Client: One arginine on my target sits where both antibody chains meet it. The target is an Immunity protein 35 domain-containing protein from Streptomycetaceae.

Target sequence: MREQDEALQAAAAFLARSQRDTEPPLAIDTELVRESNGLLIVPYNSVQYLASREAREQLLDCWPILVDLERGDVRFGTLEERHLWKNTSA

Starting Fv, numbered sequentially along each chain: VH: EVQLVQSGAEVKKPGSSVKVSCKASGGTSNISILSWVRQAPGQGLEWMGGIISLVDTTNYAQKFQGRVTITADESTSTAYMELSSLRSEDTAVYYCARLLRGRYGILPISWGQGTLVTVSS VL: NFMLTQPHSVSESPGKTVTISCTRSSGNIYPYDVYWYQQRPGSAPTTVIYRGSERPSGVPDRFSGSIDSSSNSASLTISGLKTEDEADYYCQSQDDSILNWVFGGGTKLTVL

In silico complex, binder last:
Amino acid sequence: MREQDEALQAAAAFLARSQRDTEPPLAIDTELVRESNGLLIVPYNSVQYLASREAREQLLDCWPILVDLERGDVRFGTLEERHLWKNTSA
Amino acid sequence: EVQLVQSGAEVKKPGSSVKVSCKASGGTSNISILSWVRQAPGQGLEWMGGIISLVDTTNYAQKFQGRVTITADESTSTAYMELSSLRSEDTAVYYCARLLRGRYGILPISWGQGTLVTVSS
Amino acid sequence: NFMLTQPHSVSESPGKTVTISCTRSSGNIYPYDVYWYQQRPGSAPTTVIYRGSERPSGVPDRFSGSIDSSSNSASLTISGLKTEDEADYYCQSQDDSILNWVFGGGTKLTVL
């Protein structure tokens, strides 16, 4: 099982690798990170939304990053996993 | 550019239900935020409700609360609107409209072609 | 919980400029997004302005949108009017939930 700090660093690195040059700056929403069923659930959004929390700035396609705490696998969440984060949106 | 393709026209009897589909294709085909809007003959646009598929959150206009159910299936890029207890004043063209605001940028709202639902006895 | 008020109709000659207003009844119109839709008879609406002032690809630059916080309104301006611009125009905005859409009553534009 990975330490939570290592898992968060892996998620941040994964997010950075996934970002394209044309996208706004992205960051992990550390206030909404949580653990469930051996997964670290790591929401993210634009830096501007995370600073302002204004609804018009929220990106609406930011599927949370999931880190498998046992294996260390990092990926975006899927449709069937929405129960893991559906009550955490701003 | 995304295209929203809706199911075909329907003729329904009062008291029945209708389920209209809206499939996103081309471009970024995720549902994201999708609203249903209707337009009765000679009338303006009337918002019925919408869904944020990422978090499975719905909201409905008070007028339709209890009669409308909106769902989304991101695996097929399809949203649905079901309106129950139909009556003649529900005769209208029903549109889906998609808001995409995301990592790809903020895009103009795309509209489906409309689905005519006629409620007659 | 607000309304958007548009004039019922406007008319103007080809080549001229028209402005269609959209006034919000309560709460501030800024910083919420305002959209403008064009609807020709028998057709689905199409977006001509989004986010108050952005123009989709393929919409002529003679269409422009603006927000005026002091009058709590949005405006759609169409310059160099053409007969093909004759249509119904709707404004639309949202609240903080982004799932509460409010449409204006629509404006019929006649190009005489």

Consultant: That is target Arg56. Every structure and binding effect here is a model prediction, not an experimental finding.

Client: Heavy-chain Arg101 hydrogen-bonds to the backbone of target Ala55, Arg56, Gln58 and Leu60. Is Arg101Asp beneficial, detrimental or neutral?

Consultant: Predicted to be severely detrimental. No reliable pose emerges, but a short acid probably cannot replace arginine as a donor to backbone oxygens.

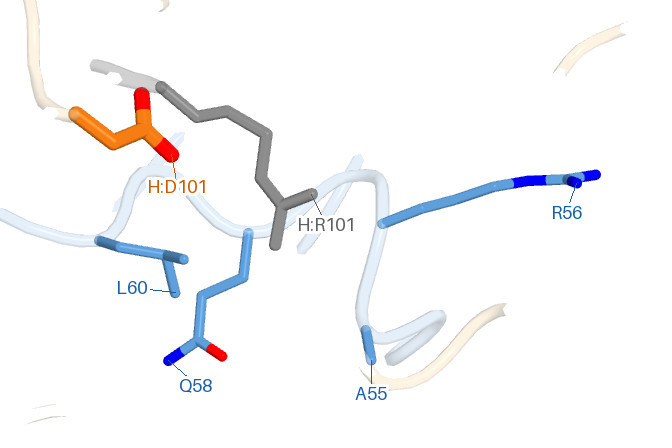
Heavy-chain Arg101Asp, old side chain gray and new orange, with target Ala55, Arg56, Gln58 and Leu60 in blue. These views use one predicted model apiece and draw its polar contacts as dashes; the text follows the consensus of the predictions, so the two can differ.

Client: What is the outcome of heavy-chain Leu54Thr + light-chain Asp33Asn? The leucine rests against target Trp63, and the aspartate salt-bridges target Arg56.

Consultant: A large predicted reduction, so the start remains the incumbent. The pose is uncertain; lost hydrophobic contact, lost charge pairing or both could be responsible.

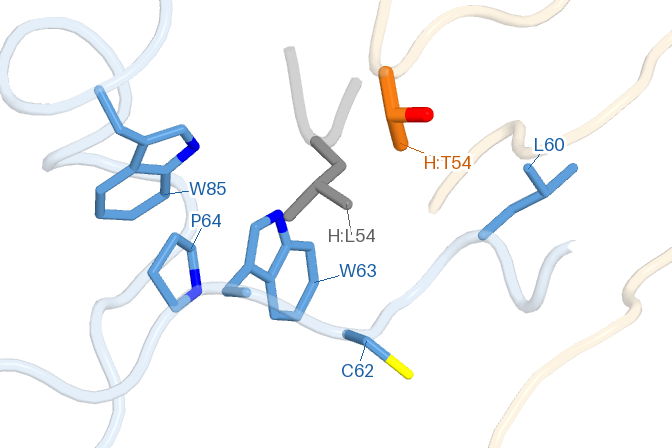
Heavy-chain Leu54Thr with target Leu60, Trp63 and Trp85.

Client: Heavy-chain Val55 touches target Ser89. What do you expect from Val55Trp?

Consultant: Likely improved binding, making this candidate the incumbent. Tryptophan reaches target Gln58 and Leu60 as well as Ser89, suggesting that its broad ring covers surface valine leaves open.

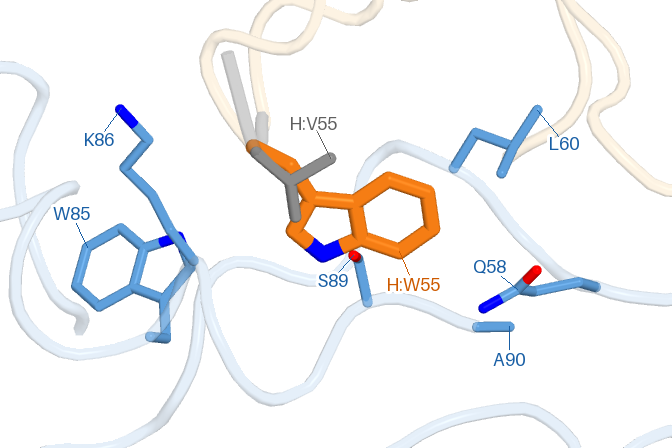
Heavy-chain Val55Trp with target Gln58, Leu60, Trp85 and Ser89.

Client: The backbone of light-chain Pro31 hydrogen-bonds to target Arg56. Is Pro31Lys tolerated?

Consultant: Yes, and predicted affinity even improves, so the swap is kept. Lysine only grazes target Glu54 and Arg56, while that hydrogen bond and some heavy-chain contacts disappear. The contacts do not explain the gain.

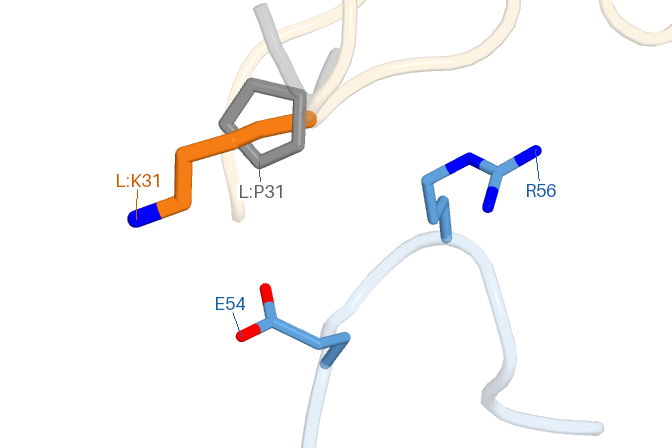
Light-chain Pro31Lys with target Glu54 and Arg56.

Client: What is the verdict on heavy-chain Ile31Asn + Ile33Leu? Ile31 has no stable contact, while Ile33 leans on target Leu60.

Consultant: Favorable: stronger modelled binding, and both swaps carry forward. Asn31 finds no lasting partner and Leu33 merely brushes Leu60, but heavy-chain Arg103 regains a backbone hydrogen bond to target Asp61. The loops may settle differently, though neither swap can take sole credit.

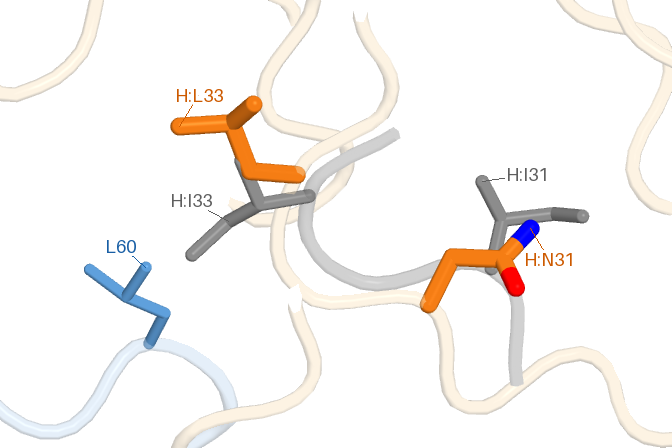
Heavy-chain Ile31Asn + Ile33Leu with target Leu60.

Client: Heavy-chain Ser32 has no persistent target contact. How would you classify Ser32Tyr?

Consultant: Neutral in the prediction, so the incumbent stays. The ring finds no steady partner either, and heavy-chain Trp55 loses a contact it has in the incumbent, with target Trp85.

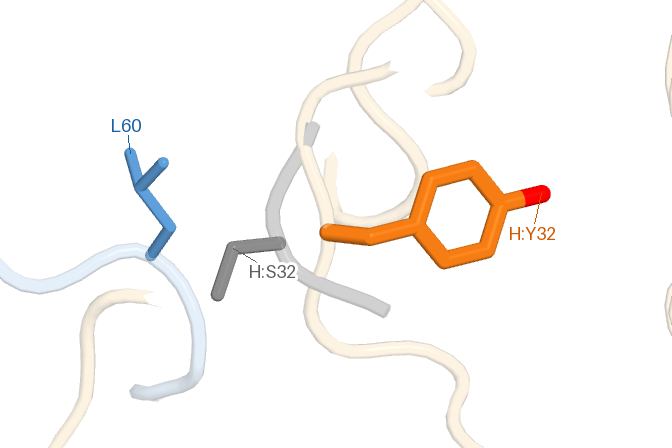
Heavy-chain Ser32Tyr with target Leu60.

Client: Heavy-chain Leu54 now nestles against target Leu60, Cys62 and Trp63. Which label fits Leu54Lys?

Consultant: Strongly detrimental, as computed. Lysine keeps the Trp63 contact and hydrogen-bonds to the Cys62 backbone, but gives up packing against Leu60 and Cys62. Placing a charge in this hydrophobic patch probably costs more than the bond repays.

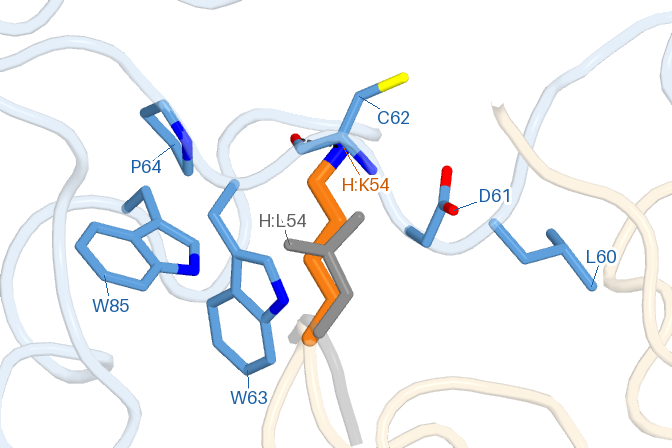
Heavy-chain Leu54Lys with target Leu60, Cys62, Trp63 and Trp85.

Client: What comes of heavy-chain Leu100Ala, where leucine has no steady hold on the target?

Consultant: No meaningful predicted shift, and the swap is not kept. Alanine also stays clear, so this side chain seems to contribute little.

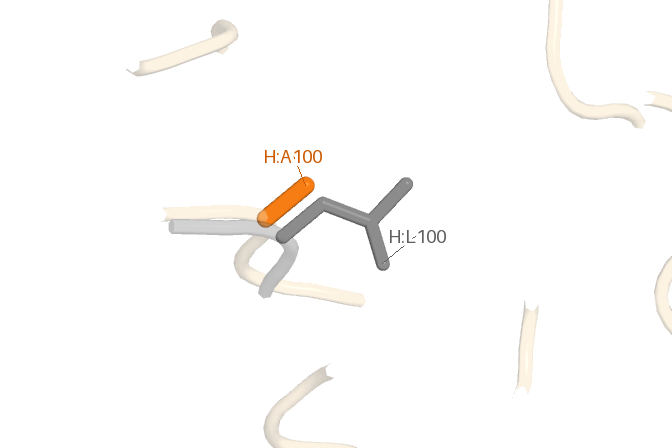
Heavy-chain Leu100Ala, with no target residue near enough to draw.

Client: How should heavy-chain Trp55Ile + light-chain Asp96Trp compare with the incumbent? Trp55 now spans target Gln58, Leu60, Trp85, Lys86 and Ser89, while Asp96 skims target Ala55.

Consultant: Expect greatly impaired binding. Isoleucine retains only glancing contact with Trp85 and Lys86, and the new light-chain tryptophan still just skims Ala55. Losing the heavy-chain ring is the likelier cause, although the pairing leaves that open.

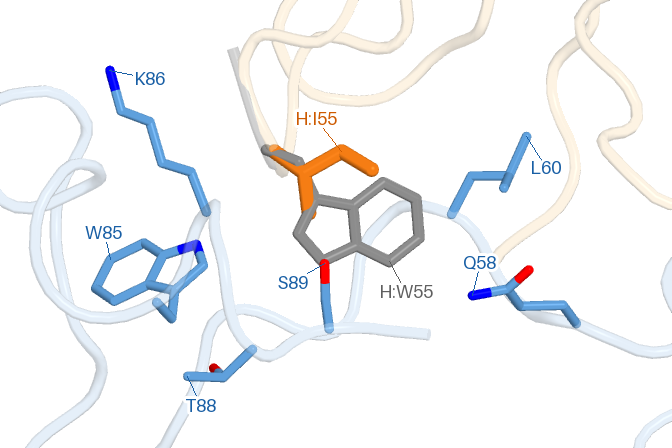
Heavy-chain Trp55Ile with target Gln58, Leu60, Trp85 and Lys86.

Client: Is heavy-chain Ser32Phe tolerated at that serine with no regular partner?

Consultant: Yes, with predicted affinity essentially unchanged, so the incumbent stands. Phenylalanine makes no stable contact itself. Heavy-chain Leu33 settles onto target Leu60 and light-chain Arg51 salt-bridges target Glu57, without evident benefit.

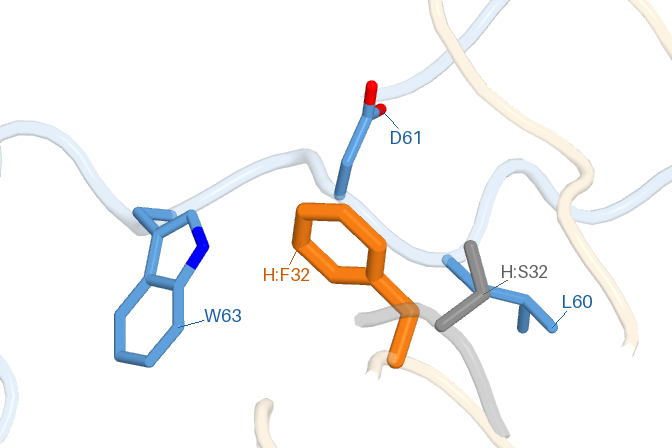
Heavy-chain Ser32Phe with target Leu60, Asp61 and Trp63.

Client: Light-chain Tyr30 hardly reaches target Arg56. Your verdict on Tyr30His?

Consultant: Indifferent: no real computed change, and tyrosine stays. Histidine's contact is equally faint, as might be expected at the rim of an interface.

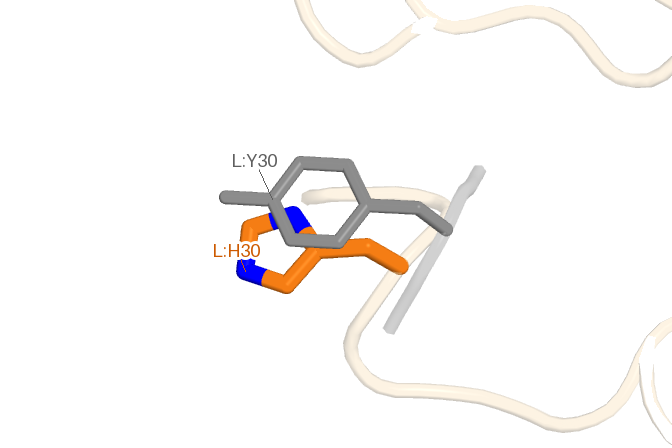
Light-chain Tyr30His, with no target residue within drawing range.

Client: How do you classify light-chain Lys31Trp + Arg51Trp? Lys31 grazes target Glu54 and Arg56, and Arg51 holds its positive charge near that same arginine.

Consultant: Affinity-reducing, by prediction. Trp31 lies against Glu54 and Trp51 against Arg56, while heavy-chain Trp55 loses touch with target Trp85. Adding contact and removing a repulsion sound helpful, but two bulky rings may shift the fit elsewhere.

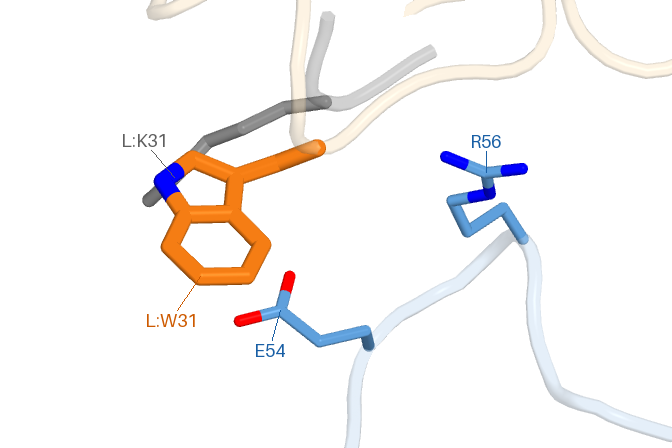
Light-chain Lys31Trp with target Glu54 and Arg56.

Client: Which label suits heavy-chain Leu54Tyr + light-chain Tyr32Phe? The leucine contacts target Leu60, Cys62 and Trp63, and Tyr32 brushes target Arg56.

Consultant: Heavily detrimental in the model. Yet Tyr54 keeps those contacts, adds packing against target Pro64 and Trp85, and hydrogen-bonds to the Cys62 backbone, while Phe32 still brushes Arg56. The contacts do not account for the loss; crowding at heavy-chain 54 or the missing light-chain hydroxyl might.

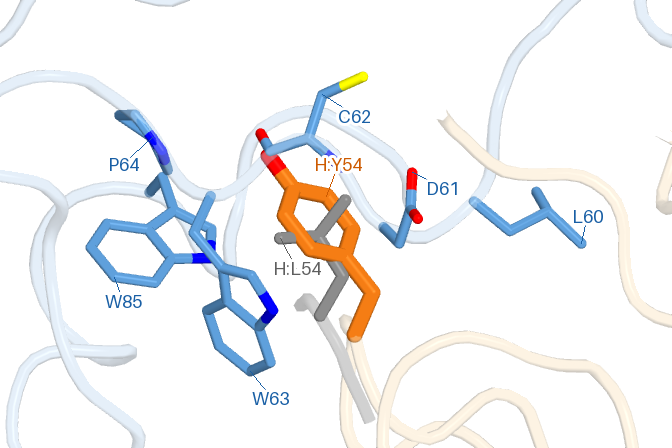
Heavy-chain Leu54Tyr with target Leu60, Cys62, Trp63 and Pro64.

Client: What follows from heavy-chain Ser53Gln + Trp55Asp? Ser53 hydrogen-bonds through its backbone to target Arg82, and Trp55 covers the patch around target Leu60 and Trp85.

Consultant: A reduction in predicted binding. Gln53 preserves the backbone bond, but Asp55 scarcely meets target Arg82, Trp85 and Lys86, and heavy-chain Leu54 slips off Leu60. Lost packing plausibly outweighs a new salt bridge from heavy-chain Asp56 to target Lys86.

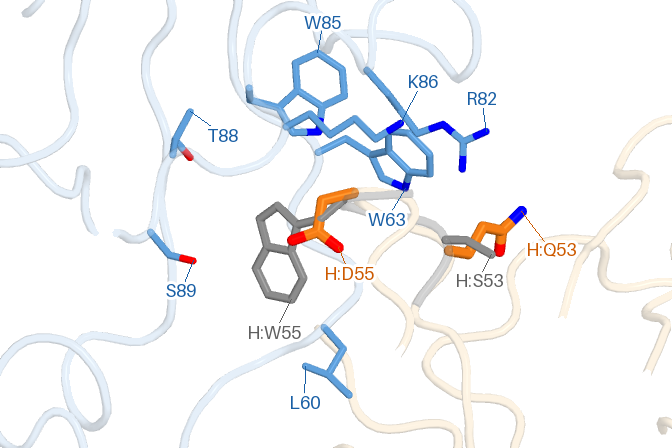
Heavy-chain Ser53Gln + Trp55Asp with target Leu60, Arg82, Trp85 and Lys86.

Client: Heavy-chain Thr57 lacks a consistent target contact. What is expected of Thr57Asn?

Consultant: Likely comparable to the incumbent, which stays. Asparagine gains a hydrogen bond to target Ser89, perhaps merely replacing one with water.

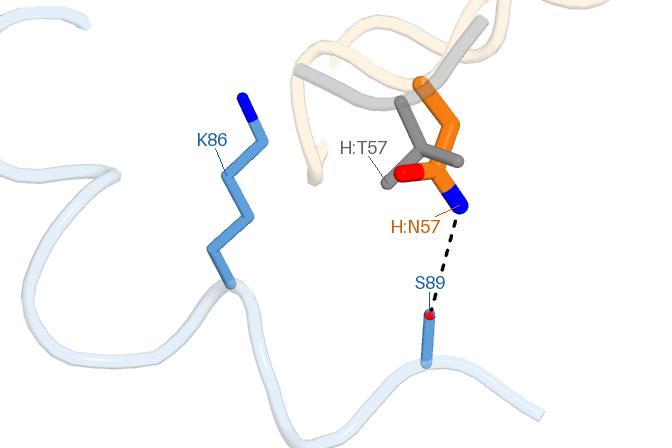
Heavy-chain Thr57Asn with target Lys86 and Ser89.

Client: Heavy-chain Arg103 salt-bridges target Glu23, hydrogen-bonds to Ser18 and Tyr44, and lies against Leu26. Is Arg103Ala tolerated?

Consultant: No, predicted affinity is lost. Alanine keeps only contact with target Glu23 and a backbone hydrogen bond to target Asp61. The rest of the network apparently needs arginine's reach and charged tip.

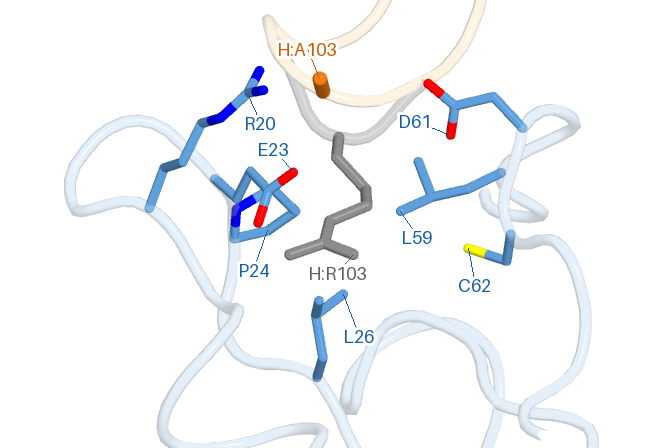
Heavy-chain Arg103Ala with target Glu23, Leu26 and Asp61.

Client: And the verdict on heavy-chain Trp55Tyr, replacing the ring that spans target Gln58, Leu60, Trp85, Lys86 and Ser89?

Consultant: Indifferent, as modelled, so tryptophan remains. Tyrosine rests against Trp85 and Ser89 and hydrogen-bonds to Gln58, suggesting that another large aromatic can serve here.

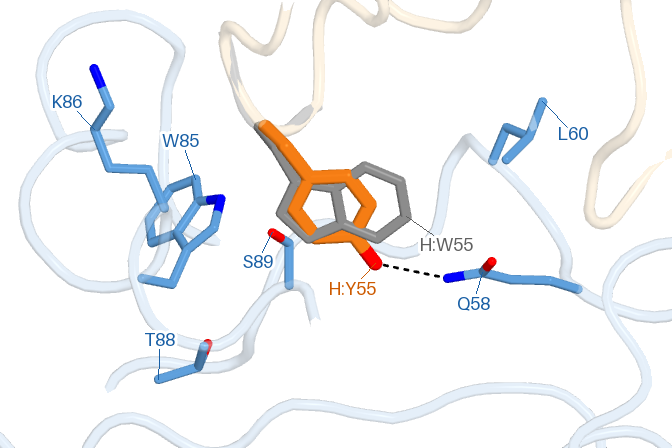
Heavy-chain Trp55Tyr with target Gln58, Trp85 and Ser89.

Client: Which candidate ranks highest overall?

Consultant: The one with heavy-chain Ile31Asn + Ile33Leu + Val55Trp and light-chain Pro31Lys. It is predicted to bind far better than the start, with a confidently modelled interface.

Its sequence: VH: EVQLVQSGAEVKKPGSSVKVSCKASGGTSNNSLLSWVRQAPGQGLEWMGGIISLWDTTNYAQKFQGRVTITADESTSTAYMELSSLRSEDTAVYYCARLLRGRYGILPISWGQGTLVTVSS VL: NFMLTQPHSVSESPGKTVTISCTRSSGNIYKYDVYWYQQRPGSAPTTVIYRGSERPSGVPDRFSGSIDSSSNSASLTISGLKTEDEADYYCQSQDDSILNWVFGGGTKLTVL

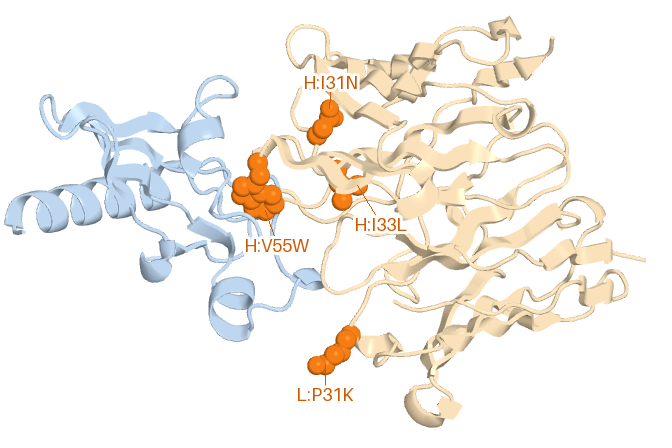
The whole complex, target pale blue and binder pale orange, with side chains that differ from the start as orange spheres.

Client: What does this target want from a binder?

Consultant: The predictions favor an interface carried by two heavy-chain loops. In CDR-H3, they favor arginine at 101 to bond with the backbone around target Arg56, and at 103 to engage target Ser18, Glu23 and Tyr44. In CDR-H2, they favor leucine at 54 against target Leu60, Cys62 and Trp63, beside tryptophan or tyrosine at 55. Light-chain Asp33 pairs with target Arg56, though no candidate isolates its value. Light-chain Lys31 and the heavy-chain Asn31 and Leu33 pair are favored for less clear reasons.

The swaps at heavy-chain 32, 57 and 100 and light-chain 30 make little predicted difference. The predictions argue against short replacements for either CDR-H3 arginine, a positive charge at heavy-chain 54, a smaller nonaromatic residue at heavy-chain 55, and paired tryptophans at light-chain 31 and 51. Threonine and tyrosine at heavy-chain 54 are also suspect, although each appears only alongside another swap.